Substitutions in a minibinder against a NifU domain protein

The target is the NIF system FeS cluster assembly NifU C-terminal domain-containing protein from unclassified Elusimicrobiota.

Target sequence: MPGFYRKKRRKVGPSKNEEKVRRGMAADQQANTAGSLSSRFPSVRGVRVRIAINSLQGVTLDETETVLGPNDAFIIEADCPGRCGSGSFDFAEQVSEALSRLEEEGTAEATCLEPHYGGGSDACGCVARCAFAAEIAPS

Starting binder sequence: MRQAWRVLRQMRRAVPRLVKDARKGDKEYLEFLIEKRDDLSDSFNVFLEENAAGMSPEEEEIKAEFKALIAETDAAIAALEAQ

All structures and outcomes here are computed predictions, untested by experiment.

1. The interface with the target after K36M is predicted to be far less stable than in the starting design, which remains the current lead. K36, in binder helix 2, hydrogen bonds to target S86 and the backbone of target C84. With methionine, the binder cannot be placed reliably on the target. Methionine has similar reach but no amino group, so this loop probably needs a hydrogen bond donor.

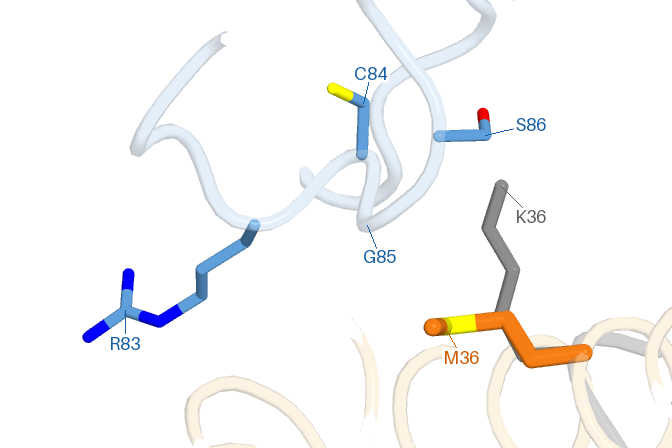
K36M laid onto the starting pose near target C84, G85 and S86, with the old side chain gray, the new one orange and target residues blue. These views use one predicted model apiece and draw its polar contacts as dashes; the text counts only contacts that most of the models share.

2. If Y29A is engineered into the binder, the target is expected to find it a tighter partner. Both tyrosine and alanine at this helix 2 position rest against target Y117, so the contact does not require a ring. A smaller side chain may give Y117 more room, though the contacts alone do not explain the gain. This design becomes the current lead.

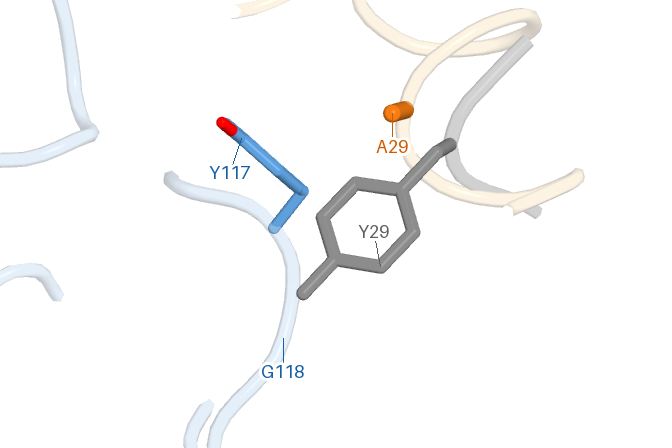
Y29A beside target Y117 and G118.

3. Relative to the current lead, S41E+F47Y is predicted to favor complex formation, and both helix 2 substitutions are carried forward. Position 41 has no lasting contact with the target before or after. Y47 lies against target M25 as phenylalanine did, keeping an aromatic ring on the methionine while adding a hydroxyl. The benefit cannot be assigned to either substitution alone.

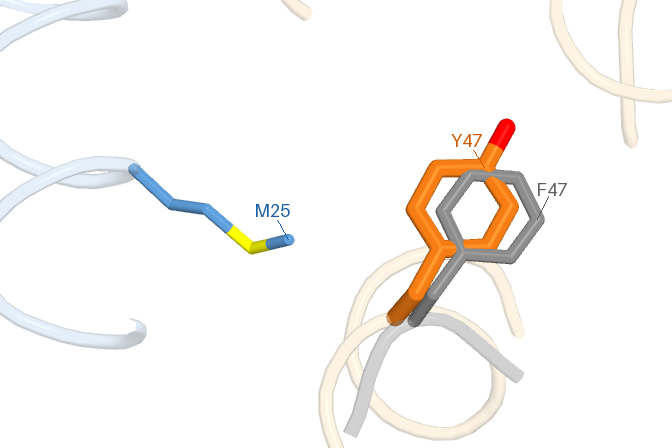
F47Y beside target M25.

4. The E41R variant is computed to leave the binder much less able to bind, so E41 stays. Although the glutamate has no persistent partner, arginine leaves the complex without a dependable arrangement. One possible reason is repulsion from the target's basic N-terminal stretch, which neither serine nor glutamate would suffer. Charge can act without direct contact.

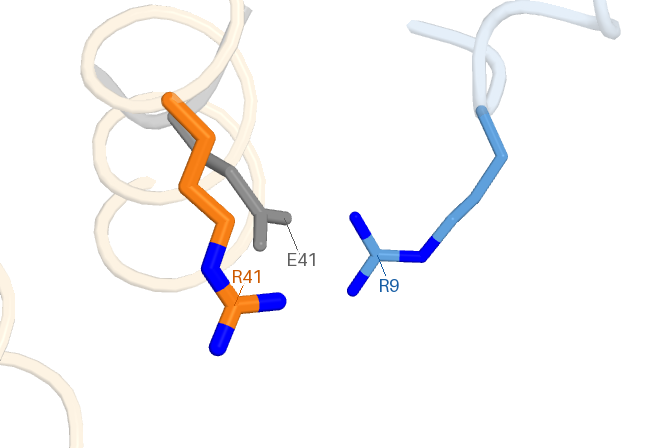
E41R with target R9.

5. Applied to the current lead, E50F favors predicted binding and is kept. In helix 2, E50 forms a salt bridge with target R22 and touches target M25. Phenylalanine gives up the bridge but lies across R22, M25, A26 and Q29 of the target helix, and binder S43 now meets target V21. Broader packing apparently outweighs this lost ion pair and those lost by binder R2 and R6.

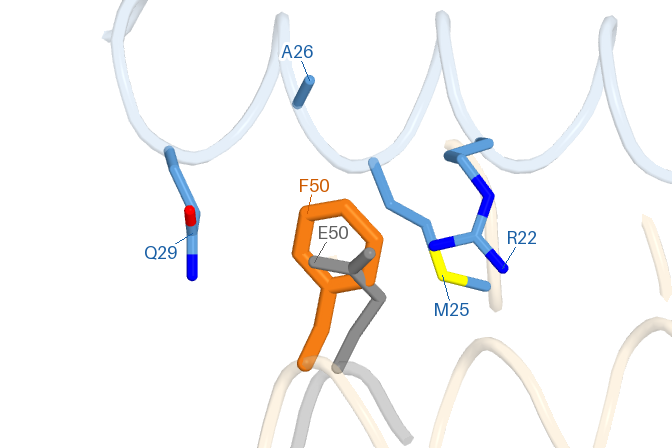
E50F with target R22, M25, A26 and Q29.

6. The modelled interface after Y47Q is far less stable, and the current lead keeps Y47. Tyrosine leans on target M25, whereas the glutamine design has no trustworthy bound structure. Since phenylalanine and tyrosine both support this contact, the methionine probably needs a broad nonpolar face that a flexible amide cannot offer.

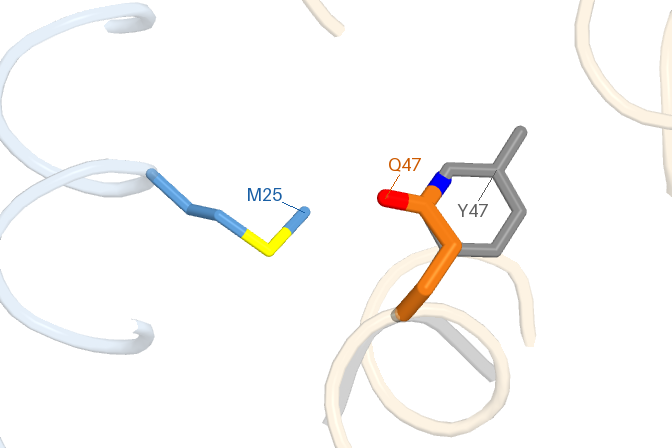
Y47Q beside target M25.

7. With A29P+D39R built into helix 2, the target is expected to find the binder a much looser partner, and neither is kept. P29 touches target Y117 as alanine does. R39 still contacts target N17, though without the backbone hydrogen bond seen with D39. It also pairs with target E114 but sits near the positive target K20. That repulsion, helix strain from proline, or both could be responsible.

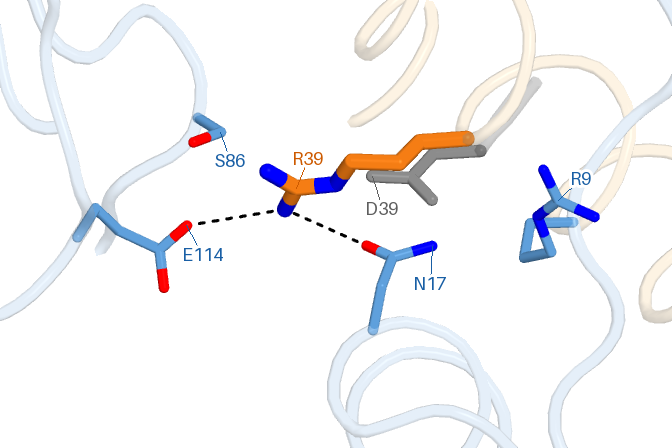
D39R with target R9, N17, S86 and E114.

8. Relative to the current lead, R9K is predicted to disfavor complex formation, so arginine stays. Either residue at this helix 1 position forms a salt bridge with target D79, but the lysine design loses the bridge from binder R13 to the same aspartate. Arginine's broad guanidinium group may organize this charged cluster better. Preserving a charge need not preserve the network around it.

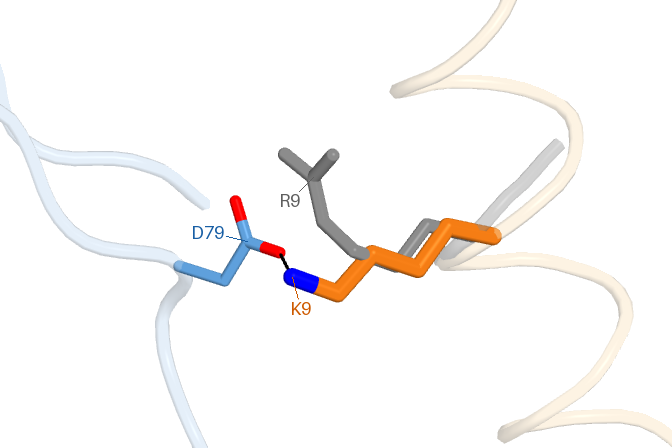
R9K beside target D79.

9. The E28W+F32Y variant is computed to be much less able to bind and is set aside. In helix 2, W28 lies against target Y117 and G118 but lacks the hydrogen bond from E28 to the G118 backbone. F32 nestles among target C84, P115, H116 and Y117; Y32 trades packing with P115 and H116 for hydrogen bonds to the C84 and P115 backbones. Binder K36 loses its own bond to C84, so the new hydroxyl may compete with it, although tryptophan could also be at fault.

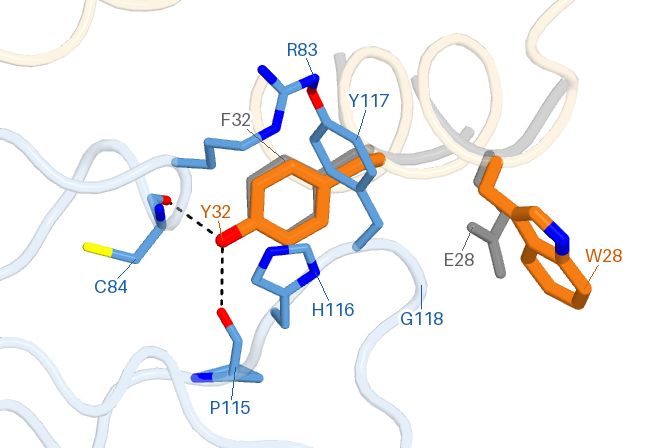
E28W+F32Y with target C84, P115, H116, Y117 and G118.

10. Applied to the current lead, R6L+Y47V strongly disfavors predicted binding, and both are dropped. Binder R6, in helix 1, forms a salt bridge with target E77. Leucine only grazes that glutamate, and binder R2 loses its bridge to it too. V47 still reaches target M25, but offers less surface than tyrosine and suits a helix less well. Either substitution could account for the decline.

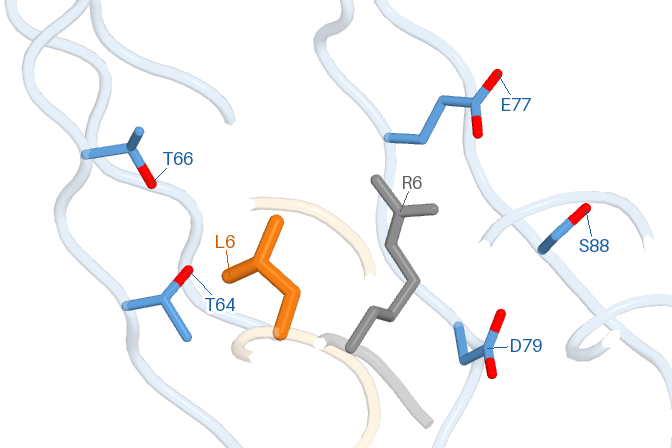
R6L with target E77, D79 and S88.

11. The interface after K36A+F50Y is predicted to be far less stable, leaving the current lead unchanged. A36 touches target Y117 but cannot make lysine's hydrogen bonds to target C84 and S86. Y50 keeps phenylalanine's contacts with target M25 and Q29 while losing R22 and A26. The K36M result makes the missing lysine a likely cause, though reduced packing at position 50 may contribute.

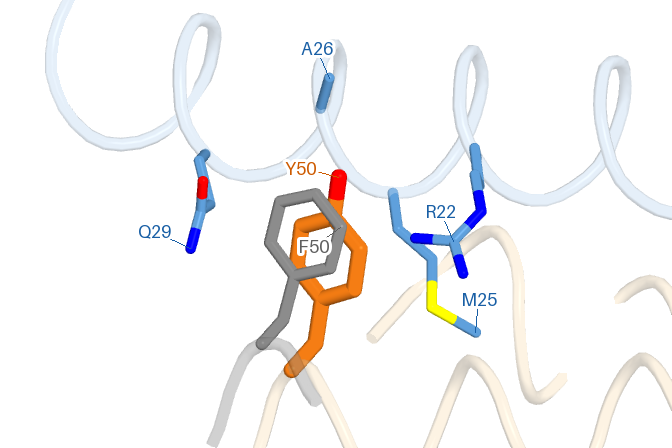
F50Y with target R22, M25, A26 and Q29.

12. If R2L+F32Y is introduced, the target is expected to find the binder a far looser partner, so the pair is not retained. In helix 1, L2 preserves the backbone hydrogen bond to target D28 and the contact with target I75, but not arginine's salt bridge with target E77. Of the target residues around F32, Y32 holds only Y117. Binder K36 again loses its bond to target C84, which casts suspicion on F32Y, although no design tests it alone.

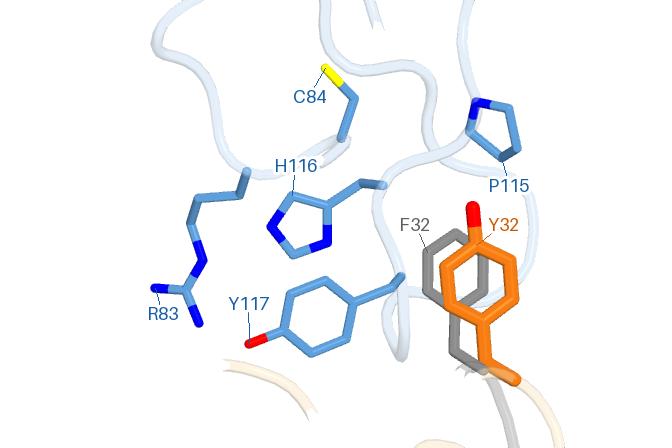
F32Y with target C84, P115, H116 and Y117.

13. Relative to the current lead, S43M is modelled as strongly disfavoring complex formation, and serine stays. S43, in helix 2, hydrogen bonds to target N17 and touches target V21. Methionine keeps only the V21 contact, and the backbone hydrogen bond between binder D39 and N17 also disappears. The site seems to need a small polar residue that lets the helices sit close.

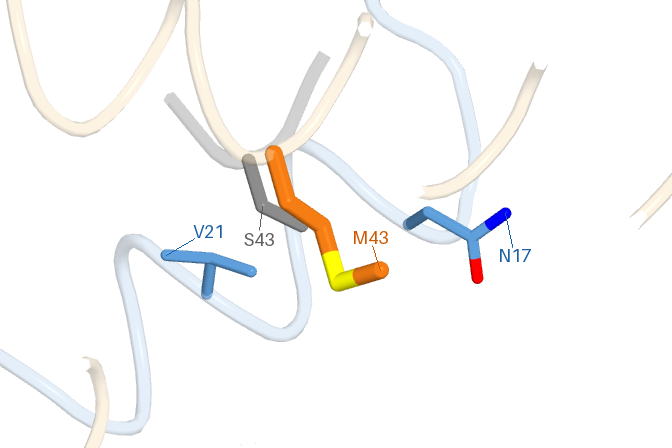
S43M beside target N17 and V21.

14. The A4L variant is predicted to leave the binder much less able to bind and is discarded. A4, in helix 1, only brushes target M25, while leucine settles against it. However, binder Y47 loses target M25, binder S43 loses target V21, and binder M1 loses its backbone hydrogen bond to target D28. The larger side chain probably gains its contact by displacing others.

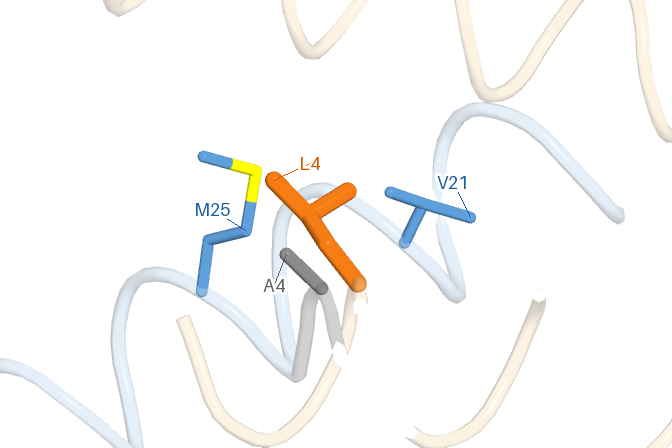
A4L beside target V21 and M25.

15. Applied to the current lead, R6H+V7I disfavors computed binding, and neither helix 1 substitution is adopted. H6 replaces the salt bridge to target E77 with hydrogen bonds to target D79 and the S86 backbone, plus contact with S88. I7 presses on target V21, which valine scarcely reaches. These additions may not repay the loss of arginine's charge, though the two substitutions' effects cannot be separated.

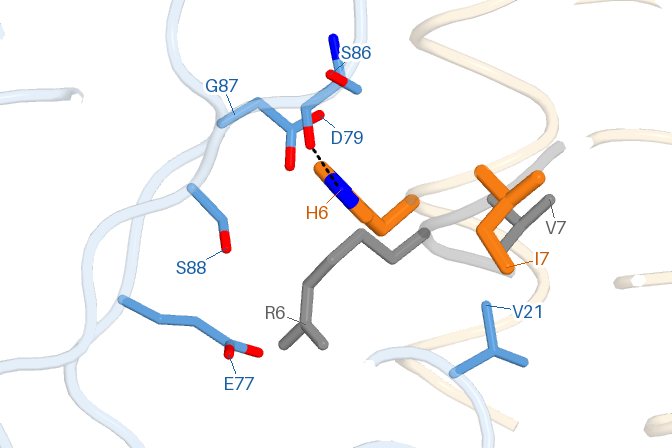
R6H+V7I with target V21, E77, D79, S86 and S88.

16. The modelled interface after D21W+E31W is far less stable, so the current lead stands. Binder D21, in helix 1, forms a salt bridge with target R83 and both touches and hydrogen bonds to target Y117. W21 retains only the packing. Position 31, in helix 2, stays marginal, skimming target K7 as glutamate and target F4 as tryptophan. The lost polar bonds are a plausible cause, but E31W may share the blame.

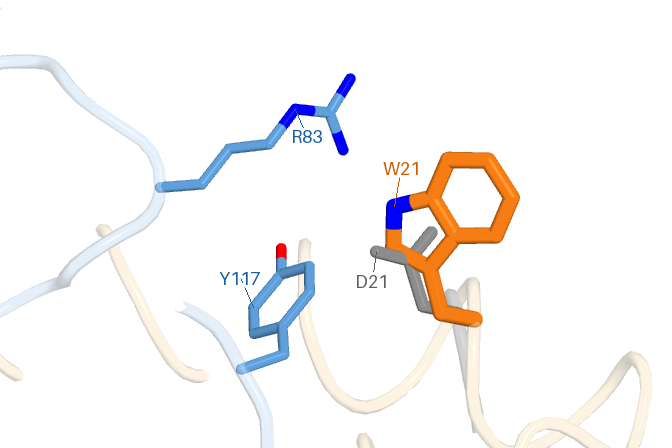
D21W beside target R83 and Y117.

17. With Q3L+V7L engineered into helix 1, the target is expected to find the binder a looser partner, and the pair is not kept. Like glutamine, L3 lies against target V21, G24 and M25 and has a backbone hydrogen bond to target D28. L7 turns valine's glancing contact with target V21 into a fuller one. The contacts do not explain the decline.

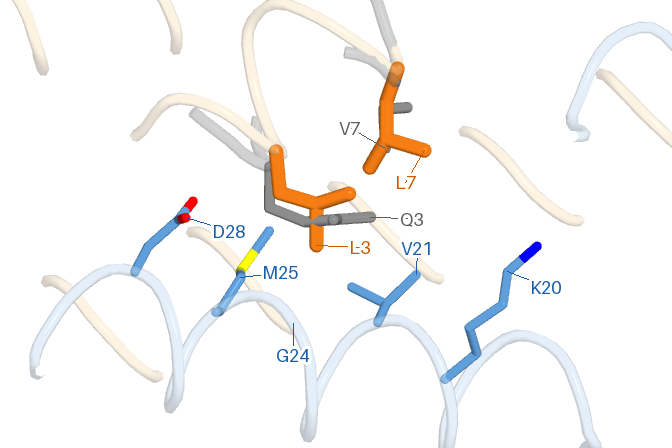
Q3L+V7L with target V21, G24, M25 and D28.

The best design overall is design 5, which carries Y29A+S41E+F47Y+E50F. It is predicted to bind far better than the starting design, and its interface is modelled with confidence.

Final binder sequence: MRQAWRVLRQMRRAVPRLVKDARKGDKEALEFLIEKRDDLEDSFNVYLEFNAAGMSPEEEEIKAEFKALIAETDAAIAALEAQ

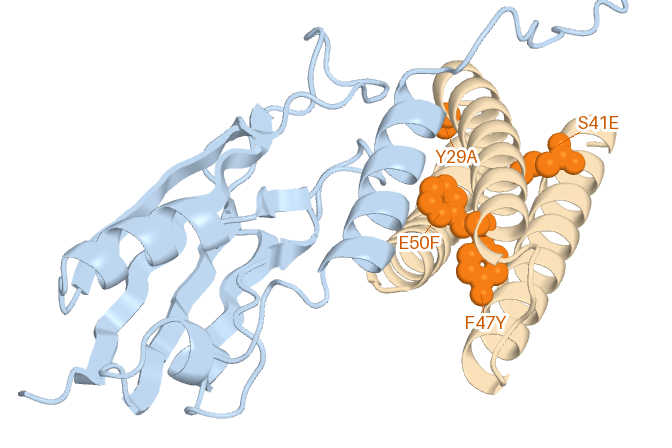
The final complex, with the target pale blue, the binder pale orange and the side chains of Y29A+S41E+F47Y+E50F as orange spheres.

The predictions favor a binder that matches three parts of this target. Along the target helix, they favor aromatic rings at binder positions 47 and 50, with Y47 on target M25 and F50 spanning target R22 to Q29, alongside binder V46. Nearby binder residues do best small: alanine at 4, and serine at 43, which joins D39 in hydrogen bonding to target N17.

Opposite the target's acidic E77 and D79, the predictions favor a row of arginines at binder positions 2, 6, 9 and 13. At the target loops around C84 and Y117, they favor lysine at binder position 36 as a hydrogen bond donor and a small alanine at 29. Binder F32 and D21 also appear worth keeping there, although the evidence for them, as for R2, R6 and D39, comes from paired substitutions.

The changes to avoid are arginine at binder position 41, extra bulk at 4 or 43, loss of the ring at 47, and nonpolar replacements for the hydrogen bonding residues at 36 and 43. Larger nonpolar side chains are not favored in general: the clear predicted gain comes at position 50, where a ring spreads over more of the target helix while its neighbors keep their packing.